The target is a bacterial BrnT family toxin: METYEVIEVIENKPRFQWKESGYKLGEDVYAAFGKTNIGRLLSIFFVYTQDRRAIIVSARDMSDKERKKYVR

The starting antibody Fv, numbered sequentially along each chain: VH: EVQLVQSGAEVKKPGESLKISCKGSGYTFDDLQIGWVRQMPGKGLEWMGMINVDNSATRYSPSFQGQVTISADKSITTAYLQWSSLKASDTAMYYCARIEFEYVIIILDPWGQGTLVTVSS VL: DIVMTQTPLSSPVTLGQPASISCRSSQSLKGLLDIMALSWLQQRPGQPPRLLIYKASNRASGVPDRFSGSGAGTDFTLKISRVEAEDVGVYYCMQGLQPTATFGGGTKVEIK

Co-folded model of the target and the binder:
């Protein structure tokens, strides 16, 4: 998983979901679902910090279930 | 596309329990994420907390932590707001609203029609 | 928590004249990718709130173009270019920057 692929997804109007509250207030876990410039479909999980930065926890290809929902 | 339908008005006495509902319908890619907002008679809007209906994760406003319970039933796409012991000061209109997260910011659209809760002896 | 301060509290307006509502936040509402976490809501008498403006300046679907939002950082404005009878109600600004949303105190728009 290349860093530029994550950046491309974030900049290409992905879908966002709040997943859970973090241990610290204001450091929740989110997911972003989107595609790279060449069409690779990624699921990106990140923490959003109190100083308004996104820290990537993991990034992977979308699962079959996620892909089916996304392309609908 | 998403529609939110809330349970009907309630008239209760102090000390009684209550559970009101917010049912979502319509197709969406995202998990259903619901915020609860209180509006006391003649007053403004107050954020109570939120829930991801699909995984039951919750976050409460500090003012409401321990005062209410937010829960969900994923199988019927429904969020709940619950009191174990109502007070007269709980008299208010309660709205649910769908949360859309755009780059981690909260946008509330659409809103449910509201549930009026009246607590009096 | 981020405090949202609206002015005026009441805005009586002659039909067809403009209205302007100010909202100030205690902290910058600039979020990820410089997106402003500011929404404007309309609540007509007896109705639930309705989204008018999101991200400071984007009109929600079905909102007439006489409504416009502007501002950045801590200072935001909602303008109604020509007030119509259906615009009577209370307008709220809302910050959507985590960890919790907060609302302004509201501005009542009414016809004088």

All structures and binding effects described here are inferred by computation, not measured.

The first design changes heavy-chain valine 104 to proline and light-chain asparagine 58 to aspartate, and is predicted to impair binding. Proline keeps valine's contacts with target Tyr30, Phe46 and Tyr48 and adds Phe16, while position 58 has no lasting contact either way. Heavy-chain Tyr27 loses target Lys69 and Arg72, but the local contacts don't explain the setback.

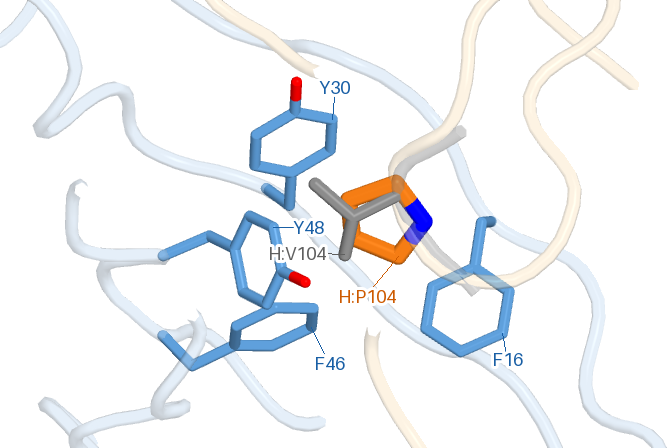
Heavy-chain valine 104 (gray) to proline (orange), with target Phe16, Tyr30, Phe46 and Tyr48 in blue. The close-ups each come from a single predicted structure, whose polar contacts are dashed; the text goes by what most predictions agree on, which may be fewer bonds.

Changing heavy-chain tyrosine 103 to phenylalanine and light-chain leucine 29 to proline is expected to hurt. Tyr103 hydrogen-bonds to the backbone of target Ile10 and Lys13 and rests against Ile10, Pro14 and Phe16. Phenylalanine retains only Phe16, making the missing hydroxyl a likely cause. Position 29 just grazes target Arg52 in both versions.

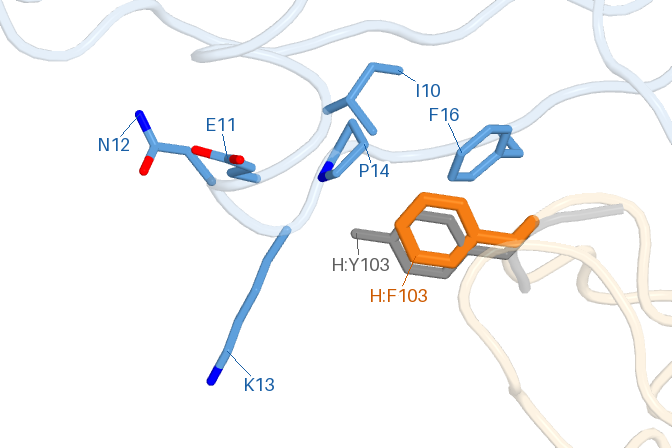
Heavy-chain tyrosine 103 to phenylalanine, beside target Ile10, Lys13, Pro14 and Phe16.

The next design makes three heavy-chain substitutions: phenylalanine 29 to glutamine, aspartate 31 to tyrosine and alanine 57 to phenylalanine. The calculation disfavors it. Glutamine largely gives up the ring's packing against target Arg15, Phe33, Lys69 and Tyr70, and Tyr31 forfeits a salt bridge to target Lys19. Both new aromatics gain contacts, apparently too little to compensate.

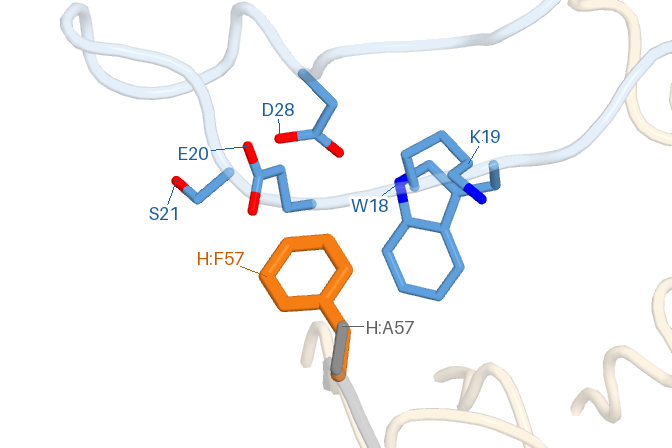
Heavy-chain alanine 57 to phenylalanine, near target Trp18, Glu20, Ser21 and Asp28.

Heavy-chain tyrosine 103 to phenylalanine, now with light-chain lysine 30 to threonine and leucine 32 to glutamate, leaves predicted binding about the same. Phe103 again lacks the hydrogen bonds but reaches target Phe46 and Tyr48, perhaps offsetting the loss. Thr30 preserves a backbone hydrogen bond to target Arg52, while Glu32 only skims target Tyr48, where leucine packed. The starting antibody remains the current lead.

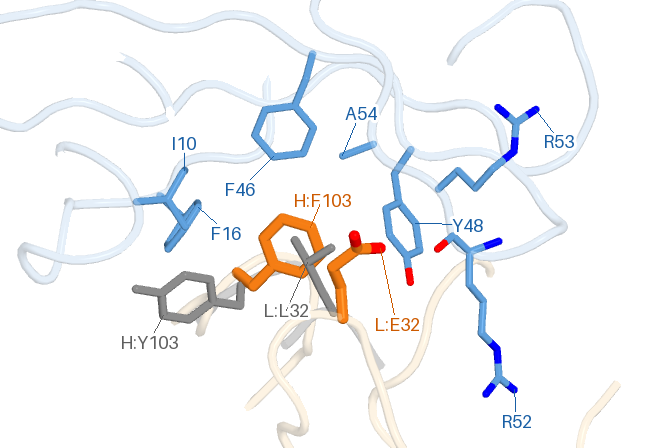
Heavy-chain tyrosine 103 to phenylalanine and light-chain leucine 32 to glutamate, with target Phe16, Phe46, Tyr48 and Arg52.

A design combining heavy-chain tyrosine 27 to phenylalanine with light-chain leucine 32 to isoleucine and leucine 97 to valine is predicted to improve binding. Val97 keeps the contact with target Arg52 and adds a backbone hydrogen bond to target Tyr48, against which position 32 still packs. Phe27 releases target Lys69 and Arg72, while heavy-chain Asp30 picks up Lys69. No substitution can be credited alone, and all three enter the current lead.

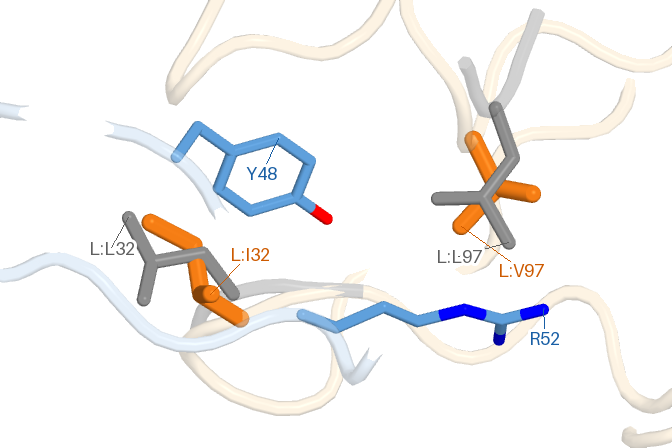
Light-chain leucine 32 to isoleucine and leucine 97 to valine, beside target Tyr48 and Arg52.

On the heavy chain, aspartate 30 to threonine, glutamine 33 to glutamate and valine 104 to threonine are together expected to hurt. Position 30 loosens from target Lys69, and position 33 loses target Gln17. Thr104 keeps valine's aromatic partners, but neighboring Tyr103 loses packing against target Ile10 and Pro14 and its hydrogen bond to Lys13. These losses may add up.

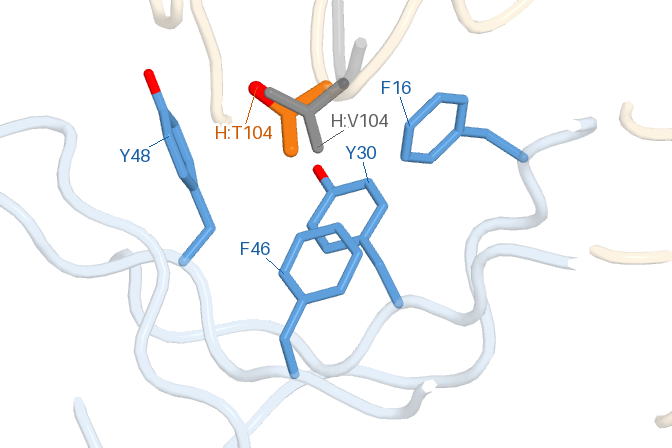
Heavy-chain valine 104 to threonine, among target Phe16, Tyr30, Phe46 and Tyr48.

Light-chain isoleucine 32 to methionine with alanine 37 to glycine is favored by the calculation, and both join the current lead. Met32 keeps the packing against target Tyr48, adds a backbone hydrogen bond to it and reaches Phe46. A longer, flexible hydrophobic side chain plausibly suits these rings. Position 37 has no persistent target contact, though glycine could act indirectly.

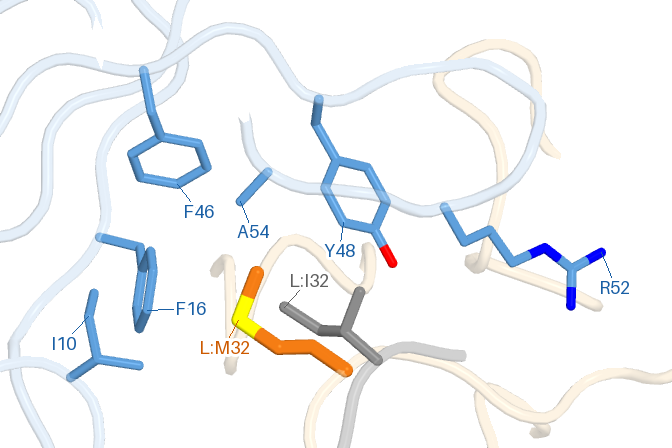
Light-chain isoleucine 32 to methionine, with target Phe16, Phe46, Tyr48 and Ala54.

Pairing heavy-chain aspartate 31 to threonine with light-chain leucine 33 to glycine is predicted to impair binding. Thr31 adds a hydrogen bond to its existing partner, target Gln17, but Gly33 loses a glancing contact with target Ile10. Light-chain Met32 also leaves target Phe46, and heavy-chain Tyr103 loses its bond to target Lys13, possibly because glycine loosens the light-chain loop.

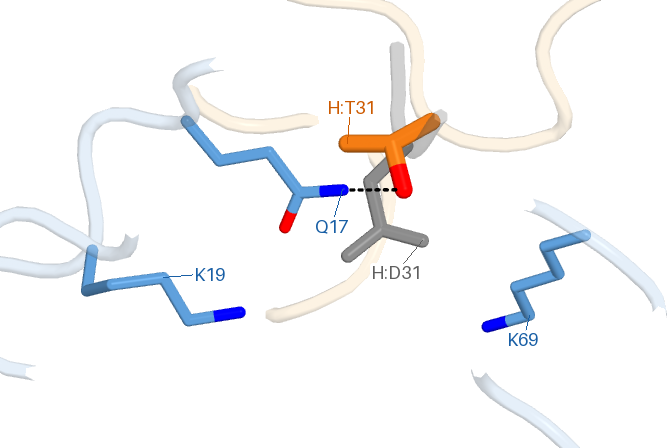
Heavy-chain aspartate 31 to threonine, near target Gln17, Lys19 and Lys69.

Another design changes heavy-chain asparagine 55 to glutamate, light-chain methionine 32 to tryptophan and light-chain proline 99 to tyrosine. It is expected to make little difference, so the current lead stands. Glu55 trades a hydrogen bond to the backbone of target Lys19 for a salt bridge. Trp32 spreads onto target Ile10, Phe16 and Ala54 but lacks the backbone bond to Tyr48, and Tyr99 loses proline's faint contacts. Gains and losses may cancel.

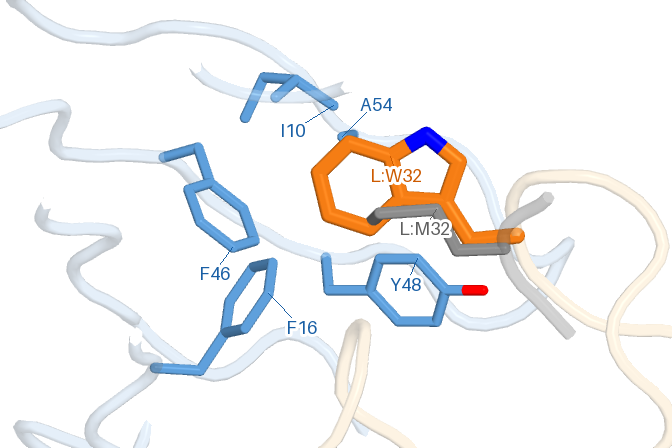
Light-chain methionine 32 to tryptophan, with target Ile10, Phe16, Phe46, Tyr48 and Ala54.

Heavy-chain arginine 59 to tyrosine plus tyrosine 103 to leucine is strongly disfavored by the calculation. Tyr59 still meets target Trp18 but loses Ser21 and the salt bridge to Asp28. Leu103 holds only target Phe16, and its side chain cannot hydrogen-bond. Removing two polar anchors together probably explains the size of the drop.

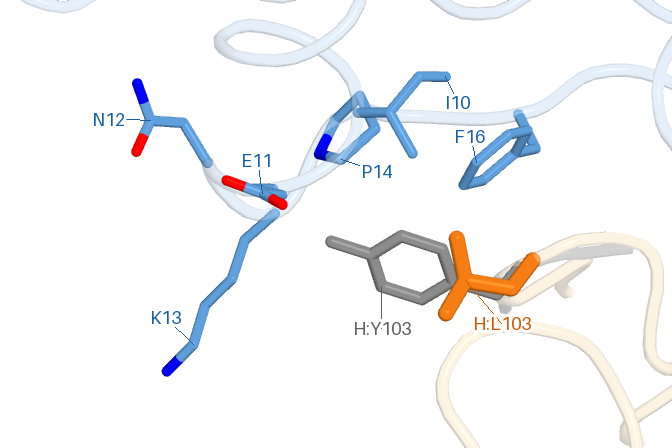
Heavy-chain tyrosine 103 to leucine, beside target Ile10, Lys13, Pro14 and Phe16.

With heavy-chain valine 104 to threonine, heavy-chain isoleucine 106 to alanine and light-chain lysine 30 to valine, predicted binding is essentially unchanged, and none is kept. Thr104 loses target Phe16, while position 106 stays off the target. Val30 swaps a backbone hydrogen bond to target Arg52 for packing, and light-chain Asp34 gains a salt bridge to that arginine. This may help balance hydrogen bonds lost by heavy-chain Gln33 and Tyr103.

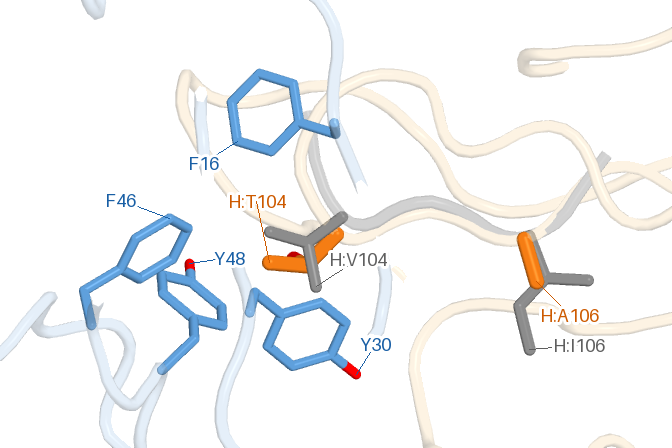
Heavy-chain valine 104 to threonine and isoleucine 106 to alanine, with target Phe16, Tyr30, Phe46 and Tyr48.

Changing heavy-chain glutamine 33 to glutamate and phenylalanine 101 to tyrosine is expected to hurt. Glu33 retains the hydrogen bond to the backbone of target Trp18, while Tyr101 trades target Tyr30 for Phe16 and Gln17. Burying a charge or hydroxyl beside these aromatics may be costly, though the two effects can't be separated.

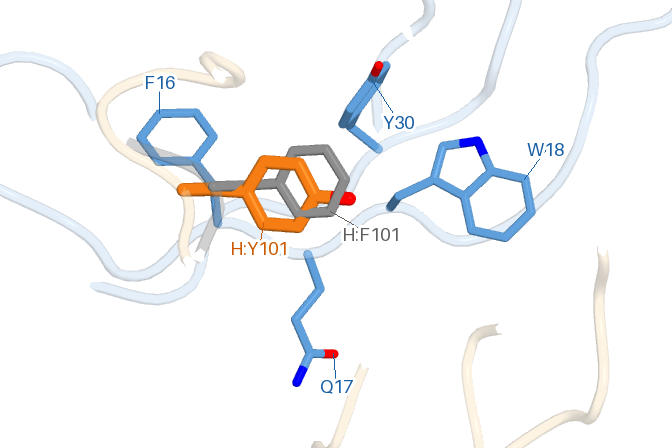
Heavy-chain phenylalanine 101 to tyrosine, among target Phe16, Gln17, Trp18 and Tyr30.

A design with heavy-chain asparagine 52 to glycine and light-chain proline 99 to threonine is predicted to impair binding. Asn52 lies against target Trp18 and hydrogen-bonds to its backbone, whereas glycine hardly reaches it. Firmer contact between Thr99 and target Asp28 apparently doesn't make up for that.

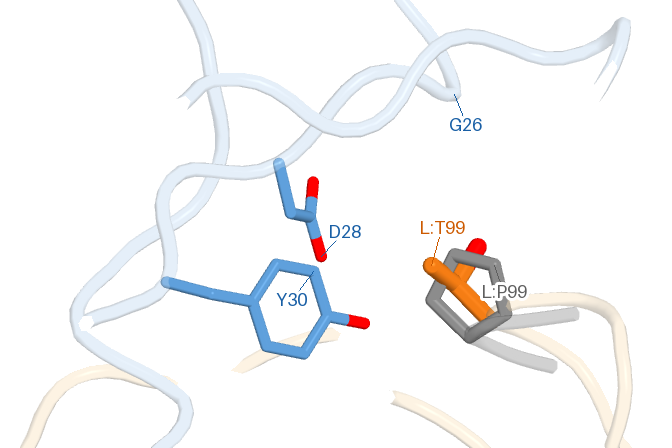
Light-chain proline 99 to threonine, near target Gly26, Asp28 and Tyr30.

Heavy-chain glutamate 102 to isoleucine with valine 104 to proline is expected to help, and this design becomes the current lead. Ile102 brushes target Phe16, where glutamate had no stable contact, and Pro104 keeps valine's aromatic partners. The contacts explain little, though removing a charge or stiffening the loop might contribute. Proline also appeared in a disfavored design, so any benefit from it may depend on the surrounding sequence.

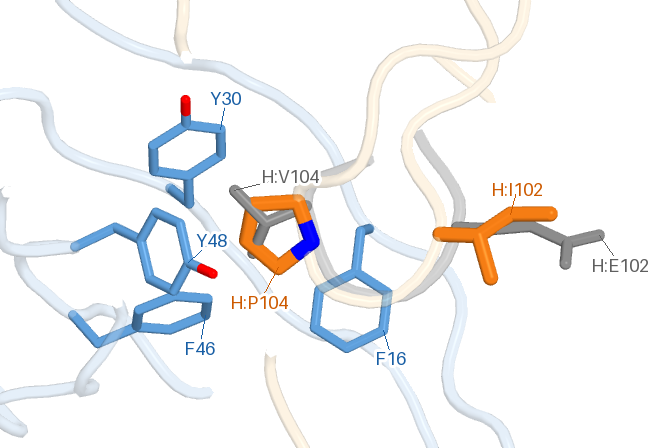
Heavy-chain glutamate 102 to isoleucine and valine 104 to proline, with target Phe16, Tyr30, Phe46 and Tyr48.

Heavy-chain phenylalanine 29 to methionine and tyrosine 103 to aspartate are predicted to impair binding severely. Met29 abandons target Arg15, Phe33 and Lys69. Asp103 loses the hydrogen bonds to the target backbone and merely skims target Phe16 and Tyr48. A short, charged side chain seems ill suited there, although either lost ring could contribute.

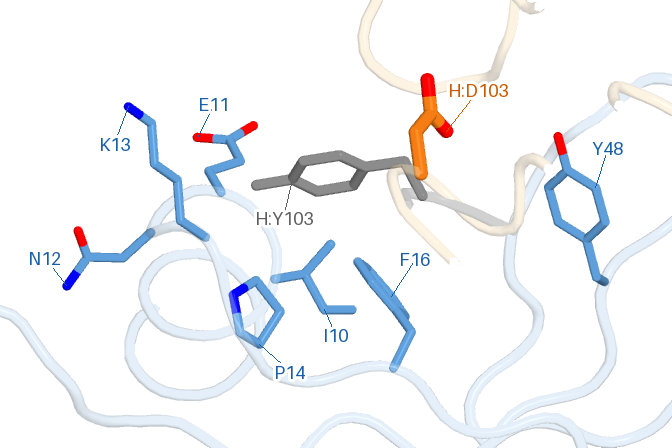
Heavy-chain tyrosine 103 to aspartate, beside target Ile10, Lys13, Phe16 and Tyr48.

Changing heavy-chain threonine 28 to aspartate and aspartate 30 to threonine is roughly neutral in the calculation, and neither is kept. Both sit at the rim, with at most fleeting contacts before or after. Heavy-chain Asp31 and Thr58 gain hydrogen bonds to target Tyr70 and Ser21, perhaps offset by heavy-chain Phe29 slipping off target Arg15 and Lys69.

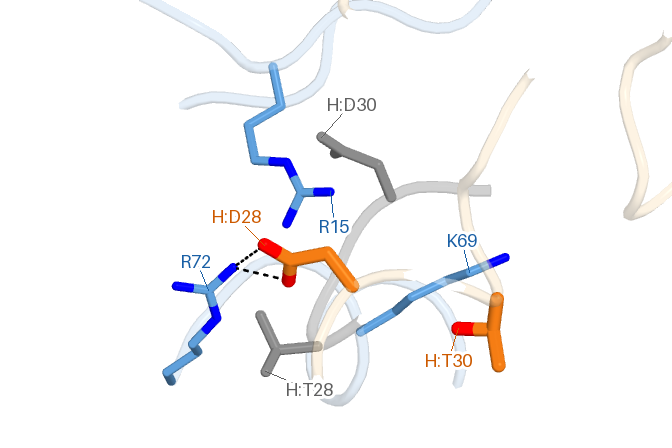
Heavy-chain threonine 28 to aspartate and aspartate 30 to threonine, with the old binder overlaid on the new pose near target Arg15, Lys69 and Arg72.

The best design overall carries heavy-chain Phe27, Ile102 and Pro104 with light-chain Met32, Gly37 and Val97. Its modelled interface is confident, and it is predicted to bind far better than the start: VH: EVQLVQSGAEVKKPGESLKISCKGSGFTFDDLQIGWVRQMPGKGLEWMGMINVDNSATRYSPSFQGQVTISADKSITTAYLQWSSLKASDTAMYYCARIEFIYPIIILDPWGQGTLVTVSS VL: DIVMTQTPLSSPVTLGQPASISCRSSQSLKGMLDIMGLSWLQQRPGQPPRLLIYKASNRASGVPDRFSGSGAGTDFTLKISRVEAEDVGVYYCMQGVQPTATFGGGTKVEIK

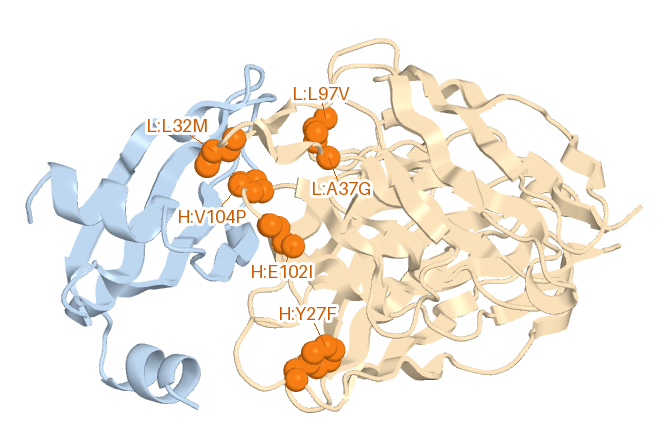
The final complex, with the target pale blue, the binder pale orange and side chains that differ from the start as orange spheres.

Against this target, the predictions favor hydrophobic coverage of its Phe16, Tyr30, Phe46 and Tyr48. Heavy-chain Phe101 and compact Pro104, with Ile102 between them, supply much of it. On the light chain, flexible Met32 rests on target Tyr48, while Val97 and the backbone at positions 28 and 30 hold target Arg52.

They also favor keeping the heavy-chain anchors: an aromatic ring at 29, tyrosine at 103 for packing and bonds to the target backbone, neutral amides at 33 and 52 beside target Trp18, and arginine at 59 opposite target Asp28. Since the substitutions came in groups, these individual roles are inferences. The calculations argue most strongly against combining a nonaromatic residue at 103 with the loss of another anchor, and they give no reason to add bulk merely to gain contacts.